# A helical minibinder against an archaeal ArnR1-like domain

The target was an ArnR1-like winged helix-turn-helix protein from a Candidatus Bathyarchaeota archaeon: MVLRKPAAYRSKIKIYVDMLEVIRREGGEAKPTKILYGANLSYDRFQKYISQLKEKEFIVEVKKNDGKILSYKLTDKAYNFLEEFKKVKRFIDAFGLTF

The starting binder, and so the first lead, had 94 residues: SSSESELQERLVQSFFRELDAFEDVVRSILEALVSSGEASEEEKRRILRRFRRDKRVLKRVIRQSDADSVELRLEYLKEQVAEAKAKLAALRSS

Co-folded model of the target and the binder:
Amino acid sequence: MVLRKPAAYRSKIKIYVDMLEVIRREGGEAKPTKILYGANLSYDRFQKYISQLKEKEFIVEVKKNDGKILSYKLTDKAYNFLEEFKKVKRFIDAFGLTF
Amino acid sequence: SSSESELQERLVQSFFRELDAFEDVVRSILEALVSSGEASEEEKRRILRRFRRDKRVLKRVIRQSDADSVELRLEYLKEQVAEAKAKLAALRSS
């Protein structure tokens, strides 16, 4: 029996990390379109995940004078999470090559 | 109330259990490699010793994290362990 490798599926956590990393690479603040394209998301998926990140307080909205969202900014919680996530990823990567 | 603290501790314990599951998968892979002659028993012991050392460090660090952060890291670890188990099963089937 031949097992097929699963399609290139990204879990919720991988998508969150990708989005937060885009913002971090942009100096801690990024425009919506930069995050959407940088994390390779459809508009609907972007809207879903950006609201979840805001709810978890990983990001805050920066608004224009007219109330429209100009950008999203990382919180300290997000910076700490990204640093701690790197440790788990590094650990898994060190041993995942045995598969 | 301490319901947030209880949630965080439950997630940390789940994370510990999942780390143990990951170790079991790594051990099973190494056993297969020793059986096929692709690794030595000493190499297996060395790798598992390093794994357990790194696991202890990670267990200590995770206790300092909030529930949201633990939950997300646990989800990631579960996905990686499931993927590793699938690869082990494929190896044994071939």
């Amino acid at each position: 029996m031949v097992l097929r490798k699963p399609a290139a599926y990204r879990s919720k956590i991988k998508i969150y990390v990708d989005m937060l990393e885009v913002i971090r690479r942009e100096g801690g603040e990024a425009k919506p379109t930069k995050i959407l394209y940088g994390a390779n998301l459809s508009y609907d998926r972007f809207q879903k995940y950006i609201s979840q990140l805001k709810e978890k307080e990983f990001i805050v909205e920066v608004k224009k004078n007219d109330g429209k969202i100009l950008s999203y900014k990382l919180t300290d919680k997000a910076y700490n999470f990204l640093e701690e996530f790197k440790k788990v990823k590094r650990f898994i990567d060190a041993f995942g090559l045995t598969f | 109330s301490s319901s947030e603290s209880e949630l965080q501790e439950r997630l940390v314990q789940s994370f510990f259990r999942e780390l143990d599951a990951f170790e079991d998968v790594v051990r099973s892979i190494l056993e297969a490699l020793v059986s096929s002659g692709e690794a030595s028993e000493e190499e297996k012991r060395r790798i598992l010793r390093r794994f357990r050392r790194d696991k202890r460090v990670l267990k200590r660090v995770i206790r300092q994290s909030d529930a949201d952060s633990v939950e997300l890291r646990l989800e990631y670890l579960k996905e990686q362990v499931a993927e590793a188990k699938a690869k082990l099963a494929a190896l044994r089937s071939s």

The site was largely hydrophobic. Binder helices 1 and 2 lay against the target's F91, F95 and F99, while helix 3 crossed its I13, Y16, F58, F81, F85 and I92, with lysines and a glutamate around the rim. All structures and binding effects here were computed, not measured in a laboratory.

## The helical faces of the binder

The first variant was L72F/L77E. Binder L72 sat among the target's I13, Y16, F58 and F81, and L77 touched its I92. In silico, the pair lowered affinity sharply. No reliable binding mode emerged; crowding the pocket or putting a charge against isoleucine could each have been responsible.

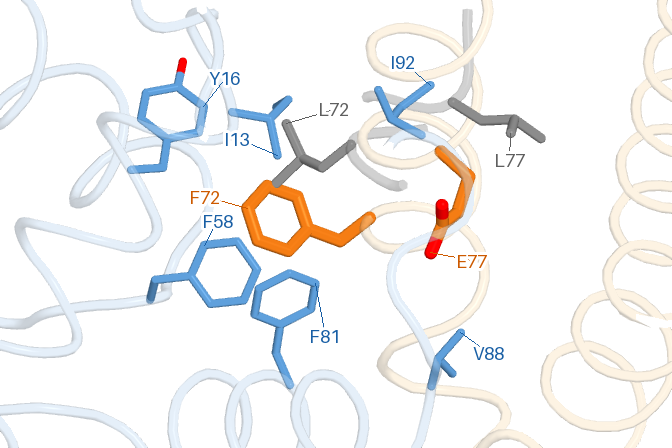
L72F/L77E near target I13, Y16, F58, F81 and I92, with old side chains gray, new ones orange and target residues blue. The close-ups each come from a single predicted structure, whose polar contacts are dashed; a bond that most other predictions lack is treated as absent in the text.

V26L/L58I changed a helix 1 contact with target F99 and a helix 2 contact with target F91. Set against the current lead, its predicted binding was far inferior. The complex could not be placed with confidence. Both edits kept the chemistry, so shape presumably mattered.

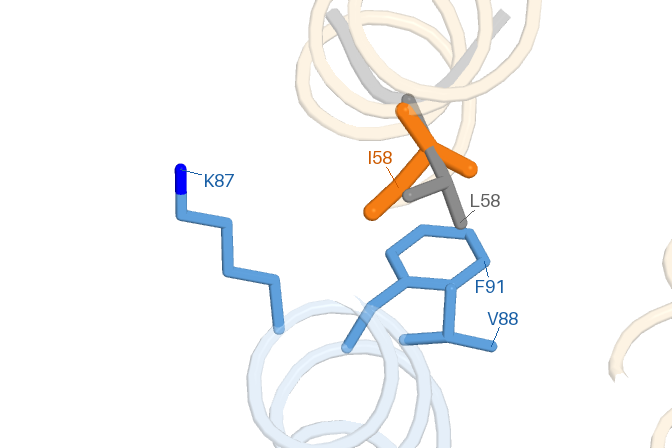
L58I beside target K87, V88 and F91.

L19N/L72N replaced one leucine resting on target F91 and another in the pocket by target Y16. With these edits, modelled binding went down steeply. The pose became uncertain, plausibly because amides give up hydrogen bonds to water when buried among nonpolar groups.

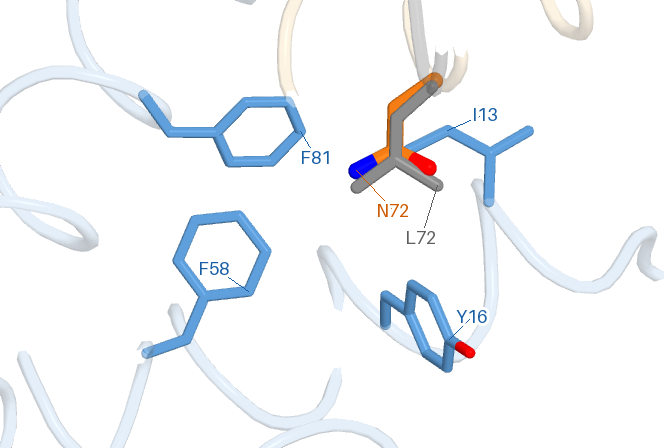
L72N, laid onto the earlier design's pose, among target I13, Y16, F58 and F81.

In R50W/S65H, the arginine had lain against target F95, while the loop serine had no steady partner. Carrying both edits, the computed complex appeared much less stable. Without a trustworthy pose, the cause remained unclear.

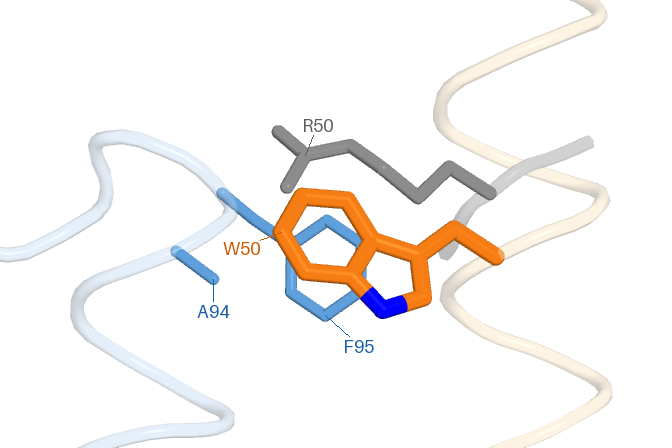
R50W next to target A94 and F95.

## Around the target's S11, K12 and K77

E75T/E79I removed two helix 3 glutamates. E75 had formed a salt bridge with target K12 and touched I13, and E79 had hydrogen-bonded to target S11. Predicted binding was much lower. No clear arrangement was found; the lost polar pairings may have contributed, as may two β-branched residues, which suit helices poorly.

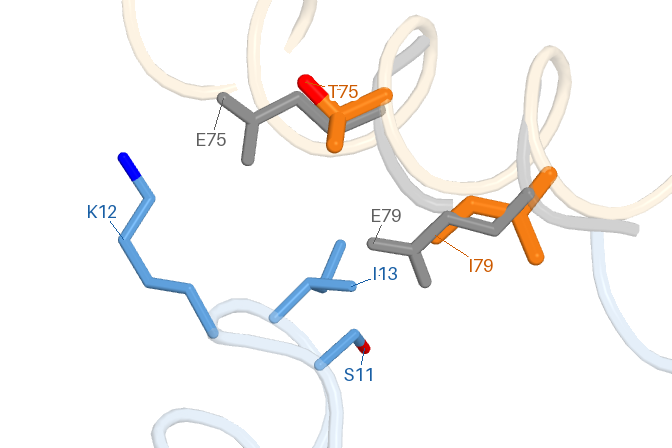
E75T/E79I facing target S11, K12 and I13.

E75M/E83A also gave up the bridge to target K12, along with a helix 3 glutamate that had no regular contact. It improved predicted binding and became the current lead. M75 lay along target K12, and A83 reached target F99. Binder R50 gained a hydrogen bond to the target's A94 backbone and E71 a bridge to its K56, while V26 and I29 left target F99. Nonpolar side chains may have suited this edge better, though neither edit could be credited alone.

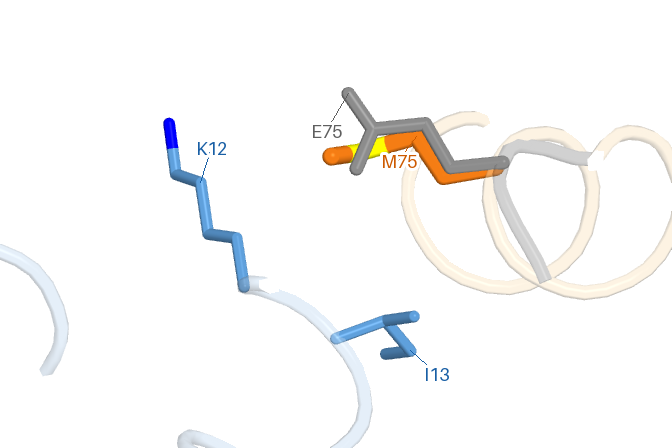
E75M alongside target K12 and I13.

L58V/D66N shortened the leucine on target F91 and neutralized a loop aspartate now paired with target K77. In silico, affinity fell heavily. The binder had no dependable placement. As with L58I, branching near the backbone may have fitted badly, but the lost charge was another candidate.

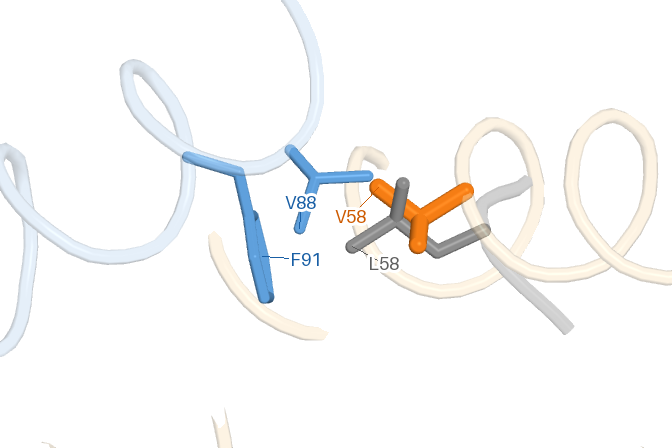
L58V near target V88 and F91.

M75E/Q80K restored the glutamate where methionine lay on target K12, and changed a helix 3 glutamine touching target I92. Against the current lead, computed binding was far inferior. The K12 bridge returned and K80 still met I92, but binder R50 and D66 lost their polar links. Recovering that bridge was evidently not enough, although the new lysine could also have been costly.

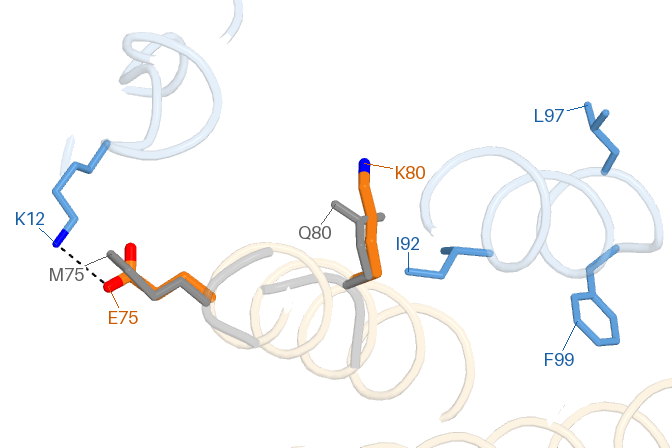
M75E/Q80K with target K12, I92, L97 and F99.

E79I/Q80M put nonpolar residues in place of the hydrogen bond to target S11 and the glutamine on target I92. With this pair, predicted binding dropped a long way. There was no convincing pose. A second loss involving E79I suggested that the serine needed a polar partner.

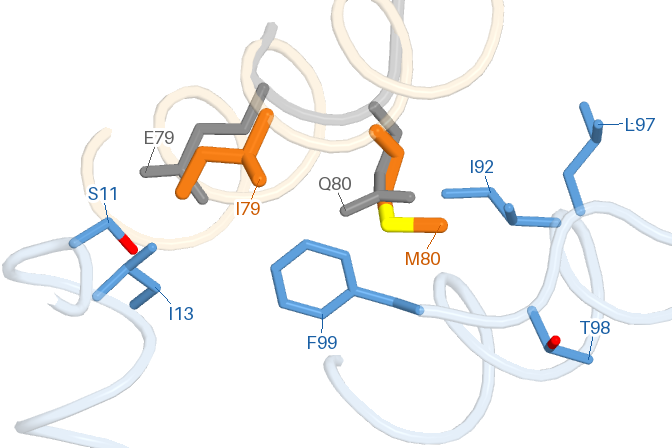
E79I/Q80M near target S11, I13, I92 and F99.

## The lysine rim and the target's aromatic tail

D68E/K87I altered both ends of helix 3. D68 had bridged the target's K56 and K77, and binder K87 had rested on target F99. The modelled complex appeared far less stable. Its geometry was unresolved, but glutamate's extra methylene could have carried the charge out of position between the lysines.

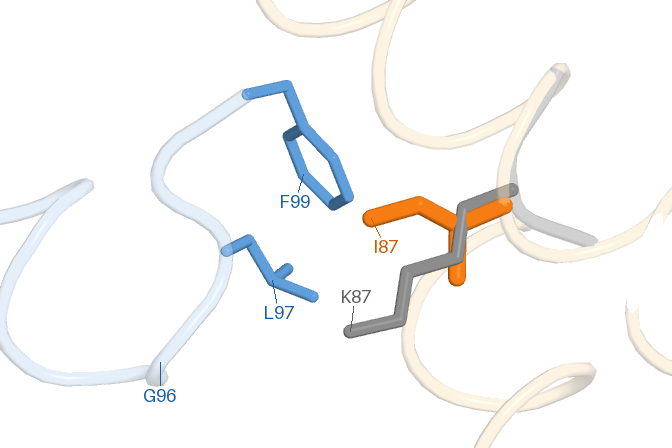
K87I, superimposed on the earlier design's pose, by target G96, L97 and F99.

F51Y/D66E changed a helix 2 ring lying on target F91 and F95, and lengthened the loop's partner for target K77. Computed binding was much lower. Both residues kept their partners, yet the R50 backbone hydrogen bond disappeared, as did binder F22's contact with target L97. A hydroxyl in an aromatic cluster may have been costly, though the contacts hardly explained so large a loss.

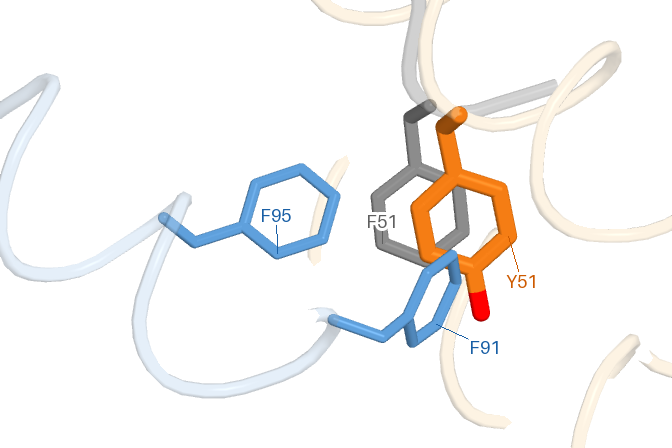
F51Y against target F91 and F95.

I29W/Q80F enlarged a helix 1 residue that only grazed target L97 and the glutamine on target I92. It weakened predicted binding. W29 reached target F99 and F80 stayed on I92, while the R50 hydrogen bond was lost. Extra packing brought no net benefit, perhaps because the rings displaced the target's tail.

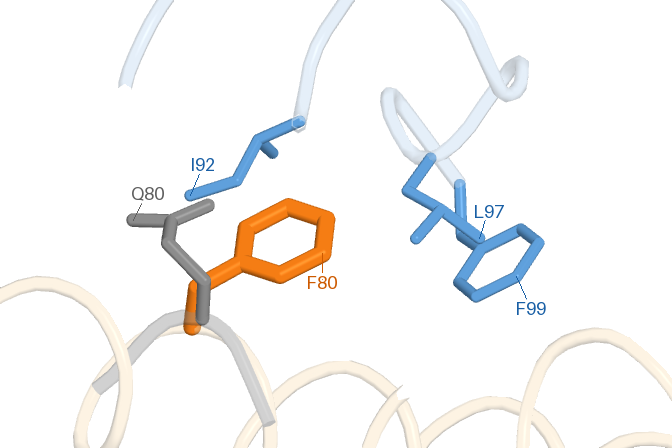
Q80F beside target I92, L97 and F99.

D68E/K87F again lengthened the aspartate between target K56 and K77, this time with a ring replacing the lysine on target F99. In silico, it cut affinity severely. No credible pose remained. The shared D68E was a suspect, but both variants had also made binder position 87 hydrophobic.

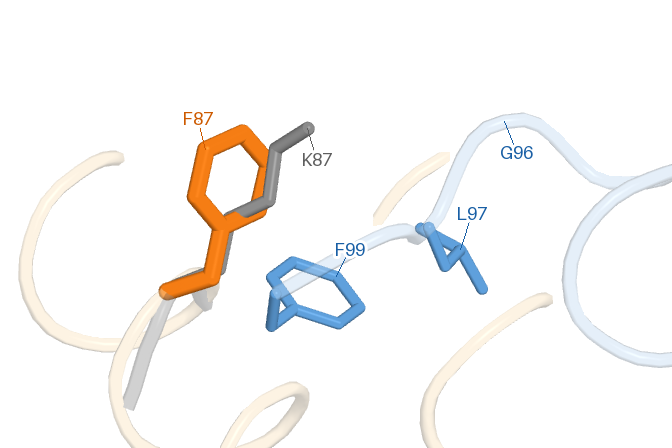
K87F, overlaid on the earlier design's pose, near target G96, L97 and F99.

L72F/K87R revisited the leucine in the pocket by target Y16 and the lysine on target F99. Its modelled binding was far inferior to the current lead's. F72 kept the pocket contacts and added target K56, and R87 touched target L97 and F99. The ring could be accommodated, then, but both L72F variants were consistent with a pocket better sized for leucine.

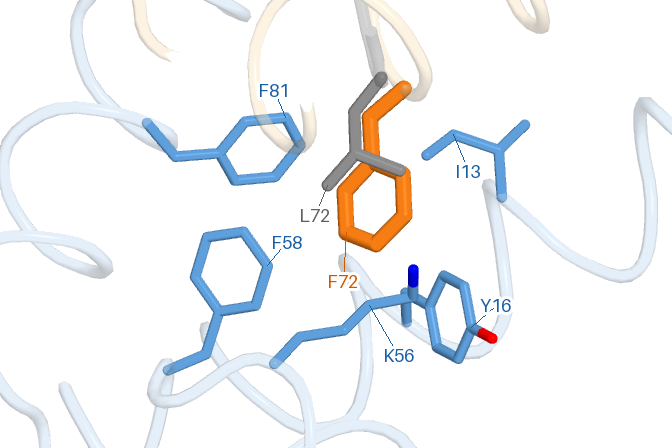
L72F among target I13, Y16, K56, F58 and F81.

## Along the target's last helix

R73V/A83V replaced an arginine that lay across target E84, F85 and V88, forming a salt bridge with E84, and the alanine touching target F99. With these edits, predicted binding rose greatly, and the variant became the current lead. V73 kept all of that packing without the bridge, while V83 had no steady contact. Binder F15 now met target V88, and I29 regained target F99. A compact hydrophobe at 73 may have let the helices seat more closely, though its effect was not separated from that of V83.

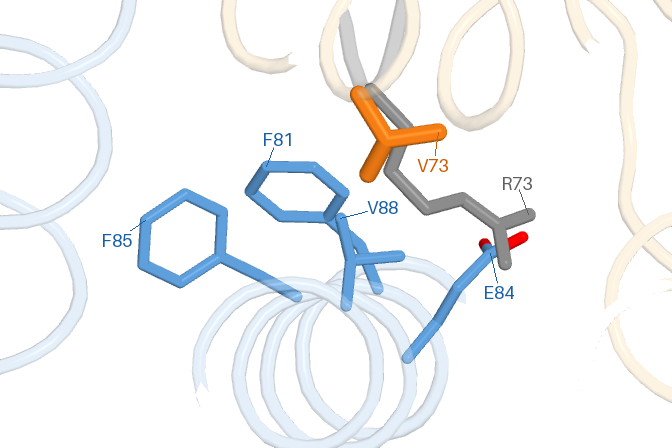
R73V facing target F81, E84, F85 and V88.

S65Y/E79H changed a loop serine that now hydrogen-bonded to target E84, and the glutamate on target S11. The computed complex appeared much less stable. Y65 bonded to the E84 backbone and packed on target V88, but H79 had no lasting partner, and binder F15 left V88. The tyrosine may have wedged the surfaces apart; the result also fitted a continuing need for E79.

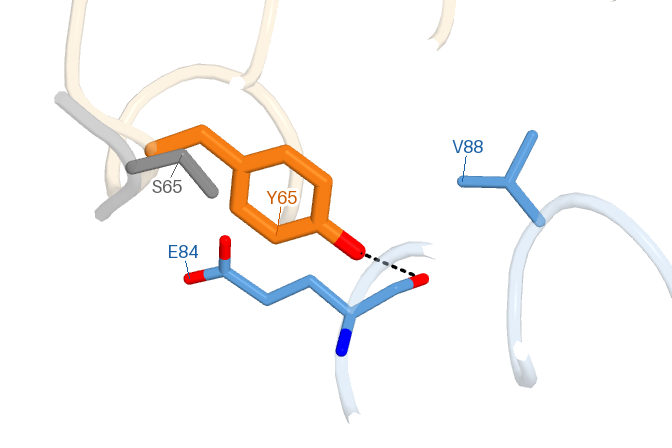
Binder S65Y against target E84 and V88.

E38K/A84K put lysines at a binder loop position and a helix 3 position, neither in regular contact with the target. Predicted binding was about steady, so the current lead stayed. K38 remained unengaged and K84 touched target G96, while binder L30 and M75 lost contacts. These peripheral positions seemed tolerant of charge.

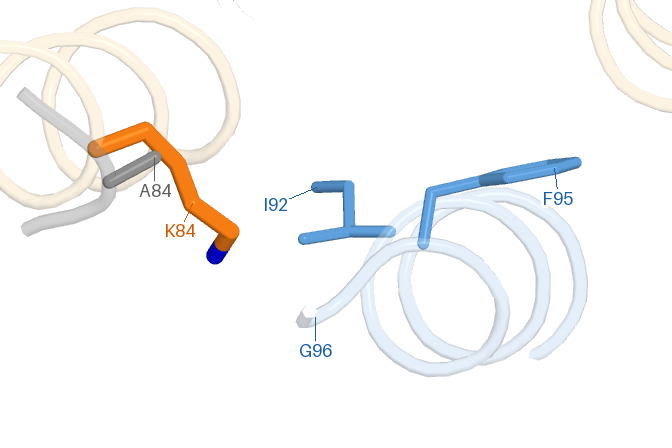
Binder A84K near target I92, F95 and G96.

D54L/K87R changed a helix 2 aspartate on target F91 and a lysine that now only brushed the target's tail. It had essentially no effect on modelled binding and was not kept. L54 reached both target F91 and F95, but binder R50 left F95 and R87 had no steady partner. One contact may simply have replaced another.

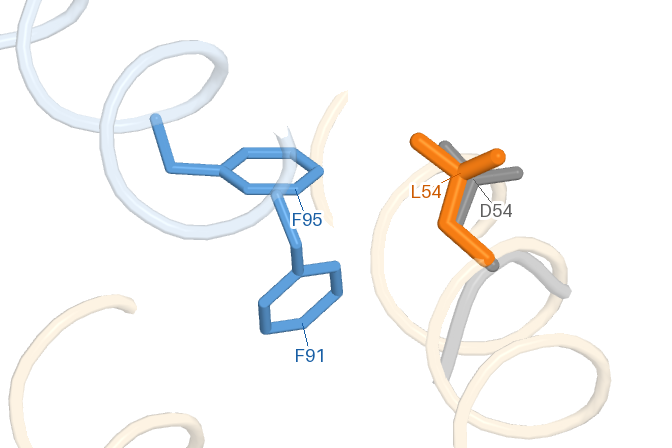
D54L beside target F91 and F95.

F22Y/D68E altered the helix 1 ring nestled among target F91, I92, F95 and G96, and the aspartate between target K56 and K77. In silico, it lowered affinity. Y22 kept only F91, E68 bridged only K77, and binder D66 lost its own bridge to K77. A poorly buried hydroxyl and an overlong acid were both plausible causes.

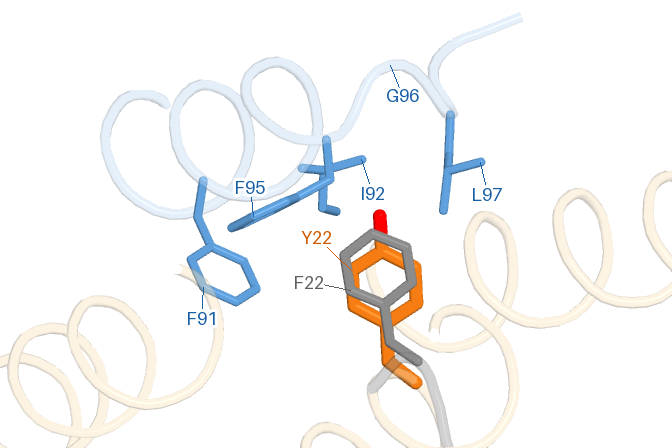
F22Y with target F91, I92, F95, G96 and L97.

## What the target's surface asks of a binder

The best design was the R73V/A83V variant, carrying R73V/E75M/E83V relative to the start. Its predicted binding was far better than the starting design's, with a confidently modelled interface: SSSESELQERLVQSFFRELDAFEDVVRSILEALVSSGEASEEEKRRILRRFRRDKRVLKRVIRQSDADSVELVLMYLKEQVAVAKAKLAALRSS

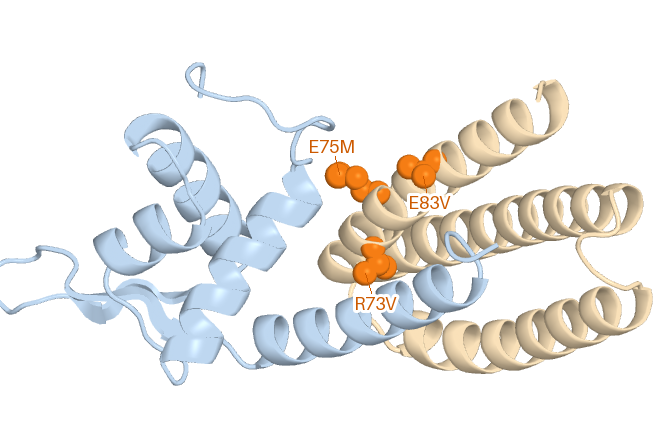
The final complex, with the target pale blue, the binder pale orange and side chains that differ from the start as orange spheres.

Since edits came in pairs, preferences at single positions remained inferences. The predictions favored a closely fitted hydrophobic face: binder L19, F22, F51 and L58 around target F91, V26 and I29 on its F99, and L72 in the pocket by its Y16. They favored valine at 73 against target F85 and V88, next to binder Y76, with methionine at 75 and valine at 83.

At the rim, the predictions favored short aspartates at binder 66 and 68 for the target's K77 and K56, glutamate at 79 for its S11, serine at 65 for its E84, and glutamine kept at 80. The salt bridges to target K12 and E84 appeared dispensable. The changes to avoid were larger or polar residues at 72, β-branching at 58, hydroxyls on the rings at 22 and 51, and longer acids at 66 and 68, all of which accompanied weaker predicted binding.